# Substitutions in a minibinder against a copper(I)-binding protein

The target is a copper(I)-binding protein from Acetobacteraceae.

Target sequence: MTPTRRALLALALLAPLPAFAHGATVGDIAVTQPWSRAAGANGTGAGFLTIRNGGSQPDRLLSAASPIARSVELHSHVREGDVMRMRPVEGIPLPPGATVTLQPGGLHVMLIGLKEPLSQGGEVPLTLRFERAGEVQVMLHVGAAGARGPMHH

Starting binder sequence: MSVEEILEELFPKVEEAAKTIETHDEINKAINKIFNKFKKESGEKDEDTLQYINEELKYKMYYLMDEKKNQ

Here is the predicted structure of the unmutated complex.
């Protein structure tokens, strides 16, 4: 009873993963169901997720970043009559108790200047910066091109 | 025709429009013009497909404008 080398290697490999795989929390902010969809290199990727402010204080998503994009912007889509309009937003307010969903056709993250393709089944690191709560890192789970929701929906 | 093939057909039109565009408002106008022509000519009615195509055309324009800034 004593394969200690294997146990040590297994323990090192089983170090706790950050909450990136299932979303993450920071302060009163919970980020869930982070996902993306396939996109080619030298293009723009999209990031989607849900943010809940479970606290009693207002917060705001100020910005995001990813090592695989030259820059990351926060954007919105709205329908204005027969026209779909996309525009940048300076931040996303998170009032106390609010749940805000970033999704196709609405608020979203743009990963501009992708340094590598986003392939179905892969993951994209994304750091979110909140005015009060601070920074949190999540992994966007990459679905198929044209996906409308996280893999199970 | 797959959505990917549709985008490959439309992206050259986005590239041509990008040559004369400098502002965010111009992006929406130019892309919606390309998109509305596609919608009318193709007869596509699936709203999820249409939304995805519209989004990808705008994403392509943002890529092209960013590429110009960083060259």
């Amino acid at each position: 009873m004593t394969p200690t080398r294997r146990a040590l290697l297994a323990l090192a490999l089983l170090a706790p993963l950050p909450a990136f795989a299932h979303g993450a929390t920071v302060g009163d902010i919970a980020v869930t169901q982070p996902w993306s969809r396939a996109a080619g290199a030298n293009g723009t990727g999209a990031g989607f997720l849900t943010i809940r402010n479970g606290g009693s204080q207002p917060d705001r998503l100020l910005s995001a970043a990813s090592p695989i994009a030259r820059s990351v912007e926060l954007h919105s889509h709205v329908r204005e009559g027969d026209v779909m309009r996309m525009r940048p937003v300076e931040g996303i307010p998170l009032p106390p108790g609010a749940t805000v969903t970033l999704q196709p056709g609405g608020l979203h993250v743009m990963l501009i200047g992708l340094k590598e393709p986003l392939s179905q089944g892969g993951e994209v690191p994304l750091t979110l910066r909140f005015e009060r709560a601070g920074e949190v890192q999540v992994m966007l789970h990459v679905g198929a091109a044209g996906a409308r929701g996280p893999m199970h929906h | 025709m797959s959505v990917e093939e549709i985008l490959e057909e439309l992206f050259p039109k986005v590239e041509e429009a990008a040559k004369t565009i400098e502002t965010h408002d111009e992006i929406n106008k130019a892309i919606n013009k390309i998109f509305n022509k596609f919608k009318k000519e193709s007869g596509e009615k699936d709203e999820d497909t249409l939304q995805y195509i519209n989004e990808e055309l705008k994403y392509k324009m943002y890529y092209l404008m960013d590429e110009k800034k960083n060259q």

All structures and binding effects described here are computed predictions, and experiments might show otherwise.

## H to Y at position 24

The first trial replaces binder H24, which rests against target P88. The binder bearing tyrosine is predicted to engage the target far less tightly than the parent sequence, meaning the best design so far. No reliable placement emerges, so poor accommodation of the larger ring is only a possibility. Histidine stays.

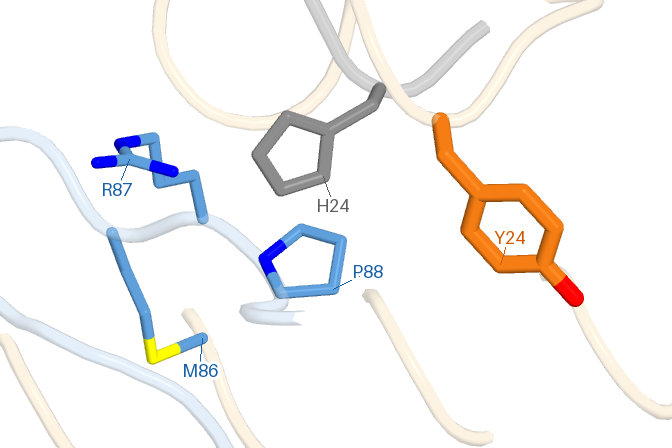
H to Y at position 24, overlaid on the parent pose, with the old side chain gray, the new one orange and target M86, R87 and P88 blue. Here and below, any dashes link polar atoms that lie close in one sampled model; the text counts only contacts that most of the models share.

## F to M at position 35

Binder F35, in helix 2, has no persistent target contact. With methionine, predicted affinity is sharply down and the binding geometry is uncertain. The contacts do not explain this, although the ring may support the binder's own fold. Phenylalanine is retained.

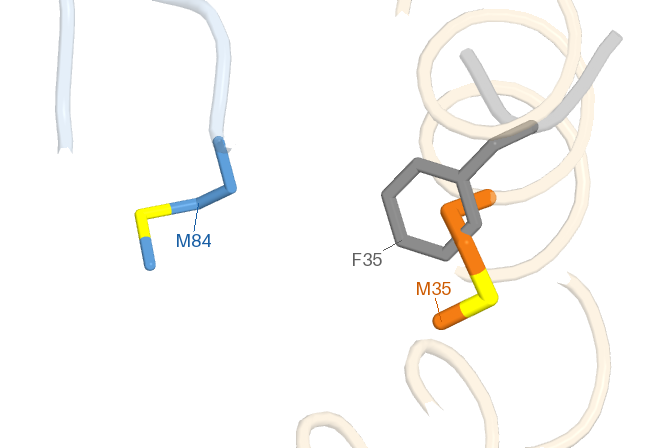
F to M at position 35, with target M84.

## D to V at position 48 and E to Q at position 55

In helix 3, binder D48 forms a salt bridge with target R148. Binder E55 pairs with target R37, lies against H77 and P104, and hydrogen-bonds to the G105 backbone. With both substituted, the binder is expected to bind less readily, and the pair is dropped. The complex cannot be modelled with confidence, but removing two negative charges that face arginines is a plausible cause.

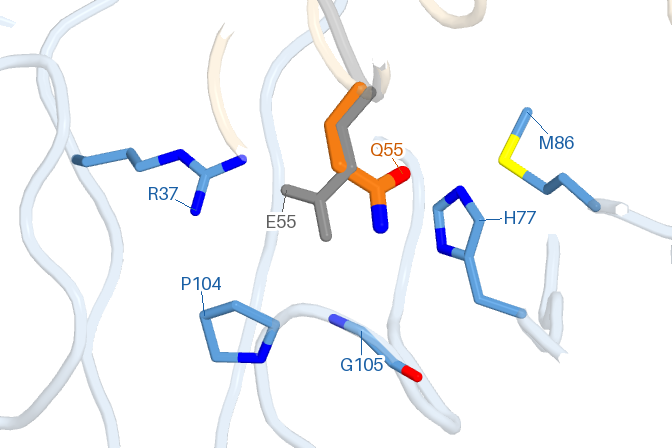
E to Q at position 55, overlaid on the parent pose, with target R37, H77, M86, P104 and G105.

## N to I at position 28 and Y to G at position 59

Binder N28 touches target R85 and hydrogen-bonds to the M86 backbone. Binder Y59 sits among target T44, A46, M86, H108 and M110, its backbone hydrogen-bonded to T44. This variant is predicted to engage the target far less tightly than the parent sequence, which stands. Its placement is unresolved. Isoleucine has no polar side-chain group, while glycine removes the ring and tends to destabilize helices, so either could be responsible.

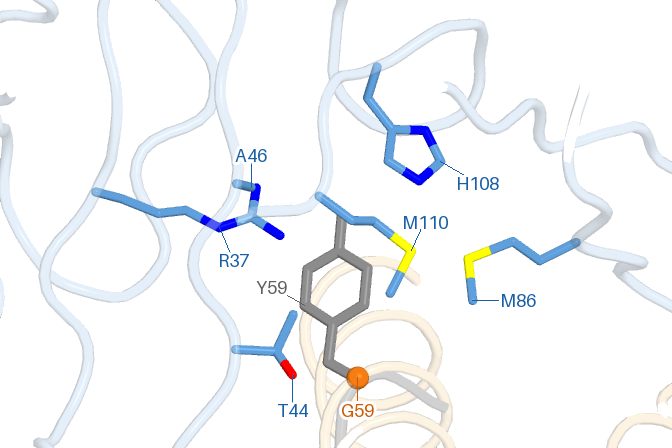
Y to G at position 59, overlaid on the parent pose, with target residues including T44, A46, M86, H108 and M110.

## T to S at position 20 and D to F at position 66

Binder T20, in helix 1, makes no lasting target contact, whereas binder D66 pairs with target R70 and touches I112. Predicted affinity is up, and both substitutions enter the parent sequence.

Binder S20 remains out of steady contact, while F66 lies against target R70, S71 and I112. Binder E67 takes over the salt bridge to target R70, and binder Y52 gains a hydrogen bond to the target G146 backbone. The ring probably suits this partly nonpolar surface, although the trial does not separate the two substitutions.

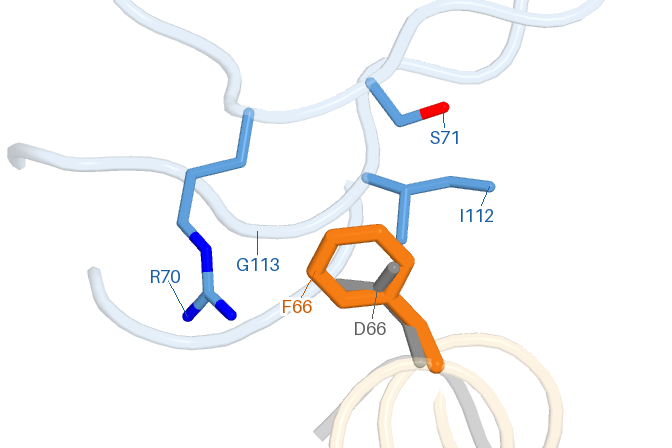
D to F at position 66, with target R70, S71, I112 and G113.

## N to Y at position 32 and E to Q at position 55

Binder N32 now hydrogen-bonds to the backbone of target M84, and binder E55 still contacts target R37, H77, P104 and G105. Once both are replaced, the binder is expected to bind far less readily, so neither substitution is kept. No dependable bound structure results. Both trials containing Q55 fare poorly, suggesting that the charge matters, but the bulk of tyrosine could also contribute here.

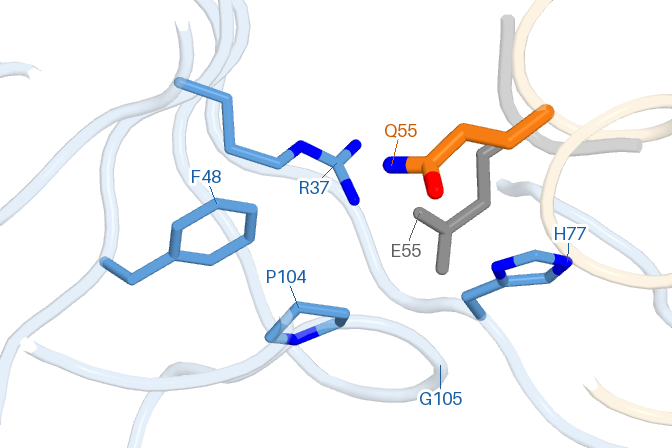
E to Q at position 55, with target R37, F48, H77, P104 and G105.

## Y to Q at position 52 and Y to N at position 59

Binder Y52 contacts target R37 and G146, while binder Y59 covers the patch around target M86 and M110. The binder bearing both amides is predicted to engage the target far less tightly than the parent sequence, and is discarded. Its orientation is uncertain, but small polar groups presumably cannot replace the broad surface of one or both rings.

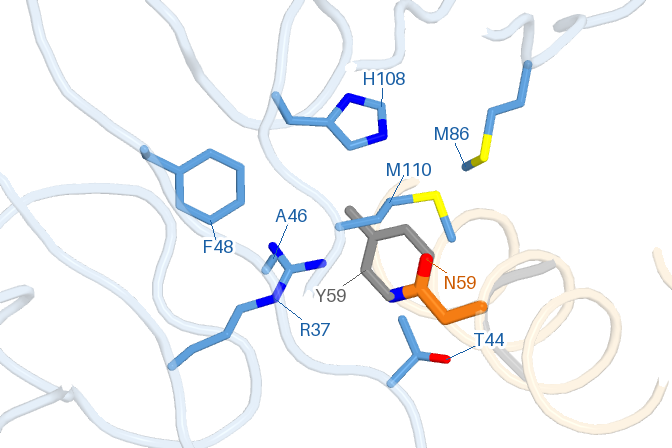
Y to N at position 59, overlaid on the parent pose, with target residues including T44, A46, M86, H108 and M110.

## N to D at position 28

This trial changes only binder N28, the neighbour of target R85 and M86. Computed affinity is up, and aspartate is carried forward. It keeps the same contact with target R85 and the same hydrogen bond to the M86 backbone, so the contacts alone do not explain the gain. A negative charge of nearly unchanged shape may be attracted to the nearby target arginines.

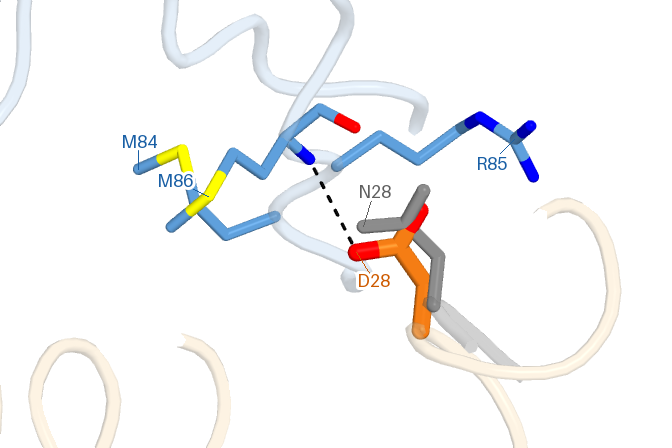
N to D at position 28, with target M84, R85 and M86.

## Y to G at position 59 and F to K at position 66

Binder Y59 occupies the target's methionine patch, and binder F66 covers target R70, S71 and I112. With these substitutions the binder is expected to bind far less readily, and both rings stay.

Binder G59 only grazes target T44, M86 and M110. Binder K66 and Y62 gain polar contacts with target E73, but binder D28 loses its hydrogen bond to target M86, and binder E56 its salt bridge to target R37. The new contacts apparently cannot offset these losses and the missing aromatic surface.

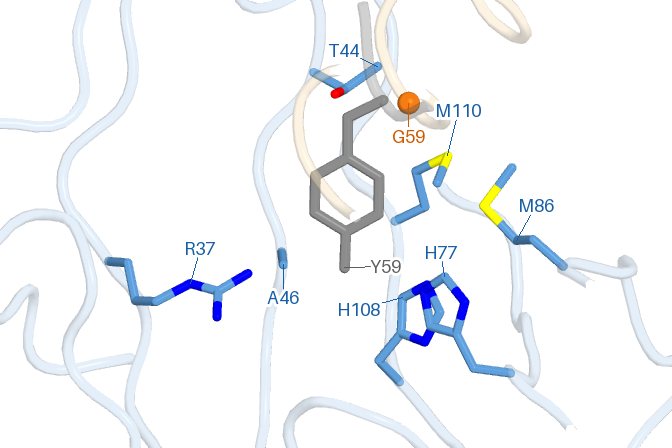
Y to G at position 59, with target residues including T44, A46, M86, H108 and M110.

## E to L at position 4

Binder E4, in helix 1, touches target A145. The binder bearing leucine is predicted to engage the target less tightly than the parent sequence, so glutamate remains. Leucine touches the same residue, leaving the decline unexplained by contacts. Losing negative charge near an arginine-rich site may play a part.

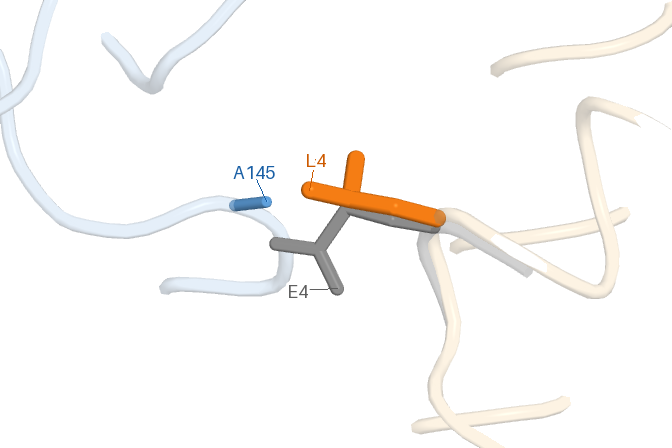
E to L at position 4, with target A145.

## Y to L at position 63

Binder Y63 spans target N42, G43 and G113. With leucine, predicted affinity is down, and the substitution is set aside. Binder L63 reaches only target G43, which suggests that a long, flat ring covers this glycine-rich surface better than a shorter, branched side chain.

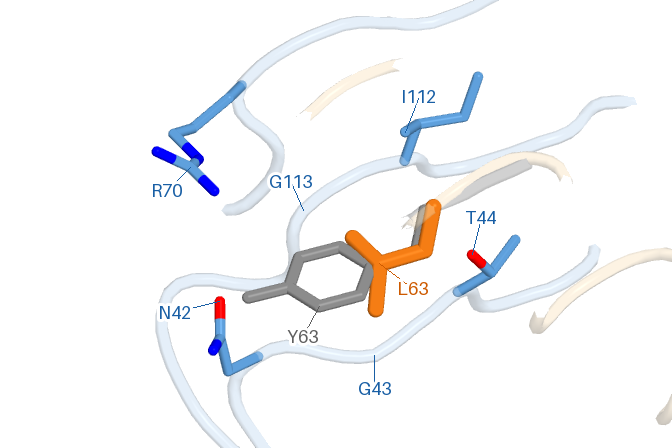
Y to L at position 63, with target residues including N42, G43 and G113.

## K to F at position 58 and N to Q at position 70

Binder K58 hydrogen-bonds to the target M84 backbone and touches M86, while binder N70 has no stable contact in the parent sequence. The substituted binder is expected to bind far more readily, and becomes the parent sequence.

Binder F58 lies along target M84, R85 and M86, and binder Q70 remains unengaged. Binder H24 also gains contact with target R87, binder N32 with target V83, and binder E47 forms a salt bridge with target R79. Methionines pack well against aromatic rings, making this a likely explanation, though neither substitution is tested alone.

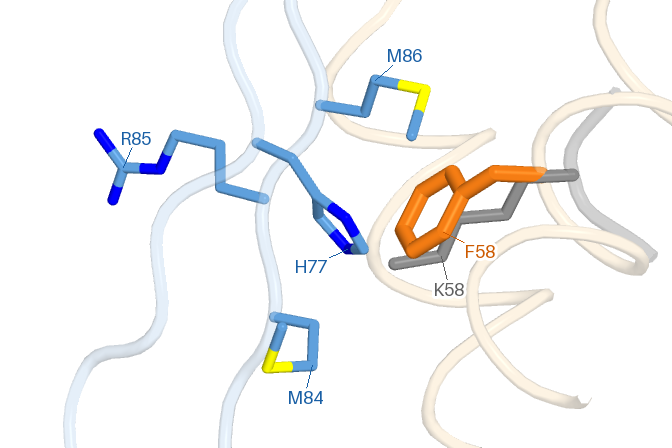
K to F at position 58, with target H77, M84, R85 and M86.

## Y to L at position 52 and F to T at position 66

Binder Y52 rests against target R37 and G146, and binder F66 against target R70, S71 and I112. This variant is predicted to engage the target less tightly than the parent sequence, and is not kept.

Of those target partners, leucine retains only R37 and threonine only I112. Target R148 gains a salt bridge with binder D48 but loses binder Q51 and E55, and binder E56 no longer pairs with target R37. Reduced coverage at either site, or the rearranged charges, could account for the decline.

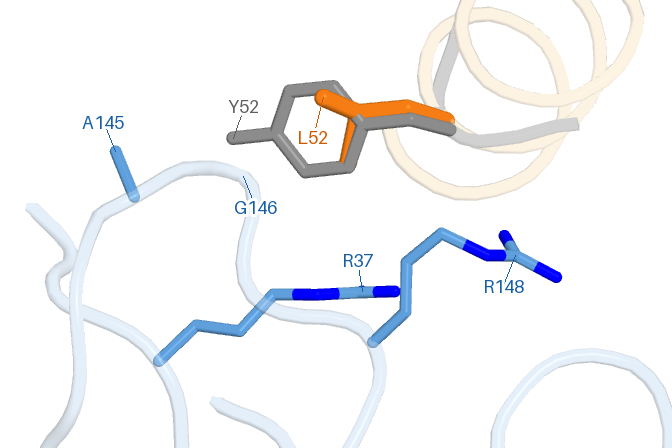
Y to L at position 52, with target R37, A145, G146 and R148.

## Q to E at position 51

Binder Q51 touches target R148. With glutamate, computed affinity is essentially flat, and the parent sequence stands. Binder E51 forms a salt bridge with target R148 and a hydrogen bond to the G105 backbone, while binder E56 loses its bridge to target R37. The gains and the loss may cancel.

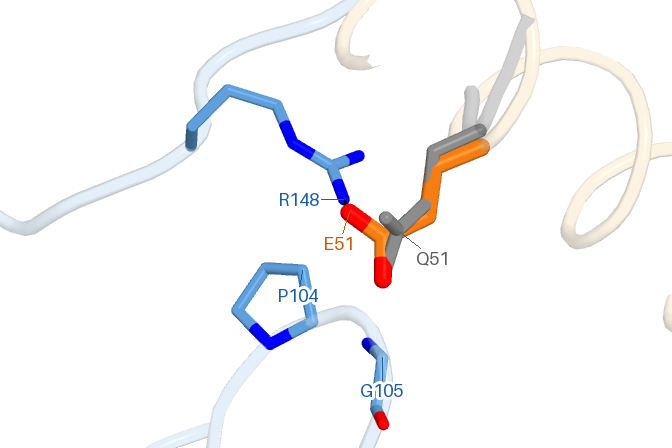
Q to E at position 51, with target P104, G105 and R148.

## D to N at position 25 and F to M at position 66

Binder D25 pairs with target R87, and binder F66 contacts target R70, S71 and I112. After substitution the binder is expected to bind far less readily, and the pair is rejected.

Binder N25 offers target R87 a hydrogen bond in place of a salt bridge, binder M66 reaches only target I112, and binder E67 loses its bridge to target R70. Weaker charge pairing and reduced packing may both contribute.

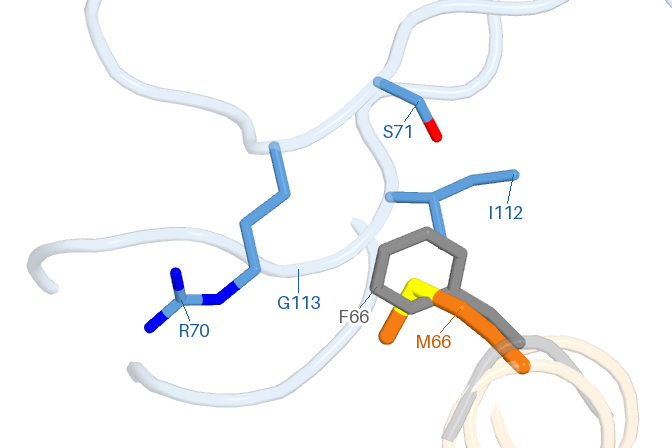
F to M at position 66, with target R70, S71, I112 and G113.

## Y to F at position 59

This substitution removes the hydroxyl from binder Y59, which contacts target T44, A46, M86, H108 and M110. The binder bearing phenylalanine is predicted to engage the target about as tightly as the parent sequence, which is retained. The local contacts all persist, although binder E47 loses its salt bridge with target R79. The ring therefore seems to matter more than the hydroxyl.

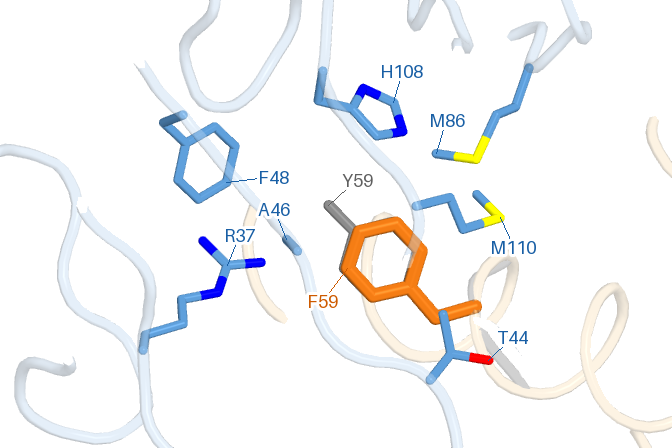
Y to F at position 59, with target residues including T44, A46, M86, H108 and M110.

## The resulting design

The best design overall is: MSVEEILEELFPKVEEAAKSIETHDEIDKAINKIFNKFKKESGEKDEDTLQYINEELFYKMYYLMFEKKQQ

It carries T to S at position 20, N to D at position 28, K to F at position 58, D to F at position 66 and N to Q at position 70. Its interface is modelled with confidence, and its predicted binding is far better than that of the starting design.

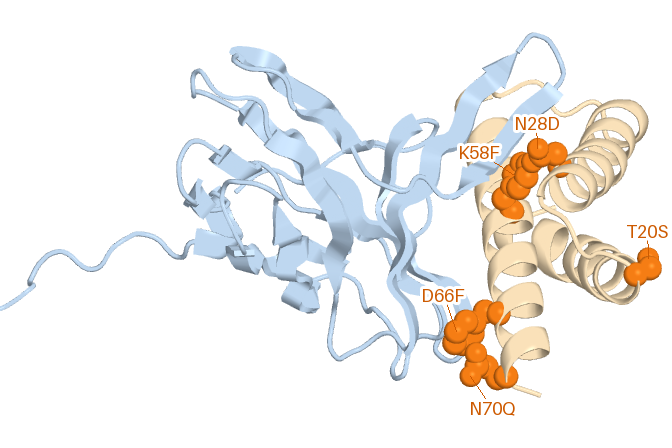
The final complex, with the target pale blue, the binder pale orange and side chains that differ from the start as orange spheres.

## What the predictions favor

The predictions favor an aromatic face on binder helix 3. F58 lies along target M84 to M86, tyrosine or phenylalanine at position 59 covers the patch around target M110, and the untested binder Y62 adjoins it. Binder Y63 spans the target's glycine-rich surface, binder F66 meets target R70 and I112, and binder Y52 meets target R37 and G146. Of these positions, only 59 and 63 are varied in isolation.

Around this face, the predictions favor acidic side chains near target arginines. In the final model, binder D25 and D28 pair with target R87, binder E55 and E56 with target R37, and binder E67 with target R70. An added salt bridge need not help, however, as position 51 shows.

The predictions weigh against replacing the interface rings with small, polar or aliphatic side chains, and against neutralizing the acids, although much of that evidence comes from paired substitutions. They also favor keeping binder E4, H24 and F35, whose limited or absent target contacts do not make them safe to replace.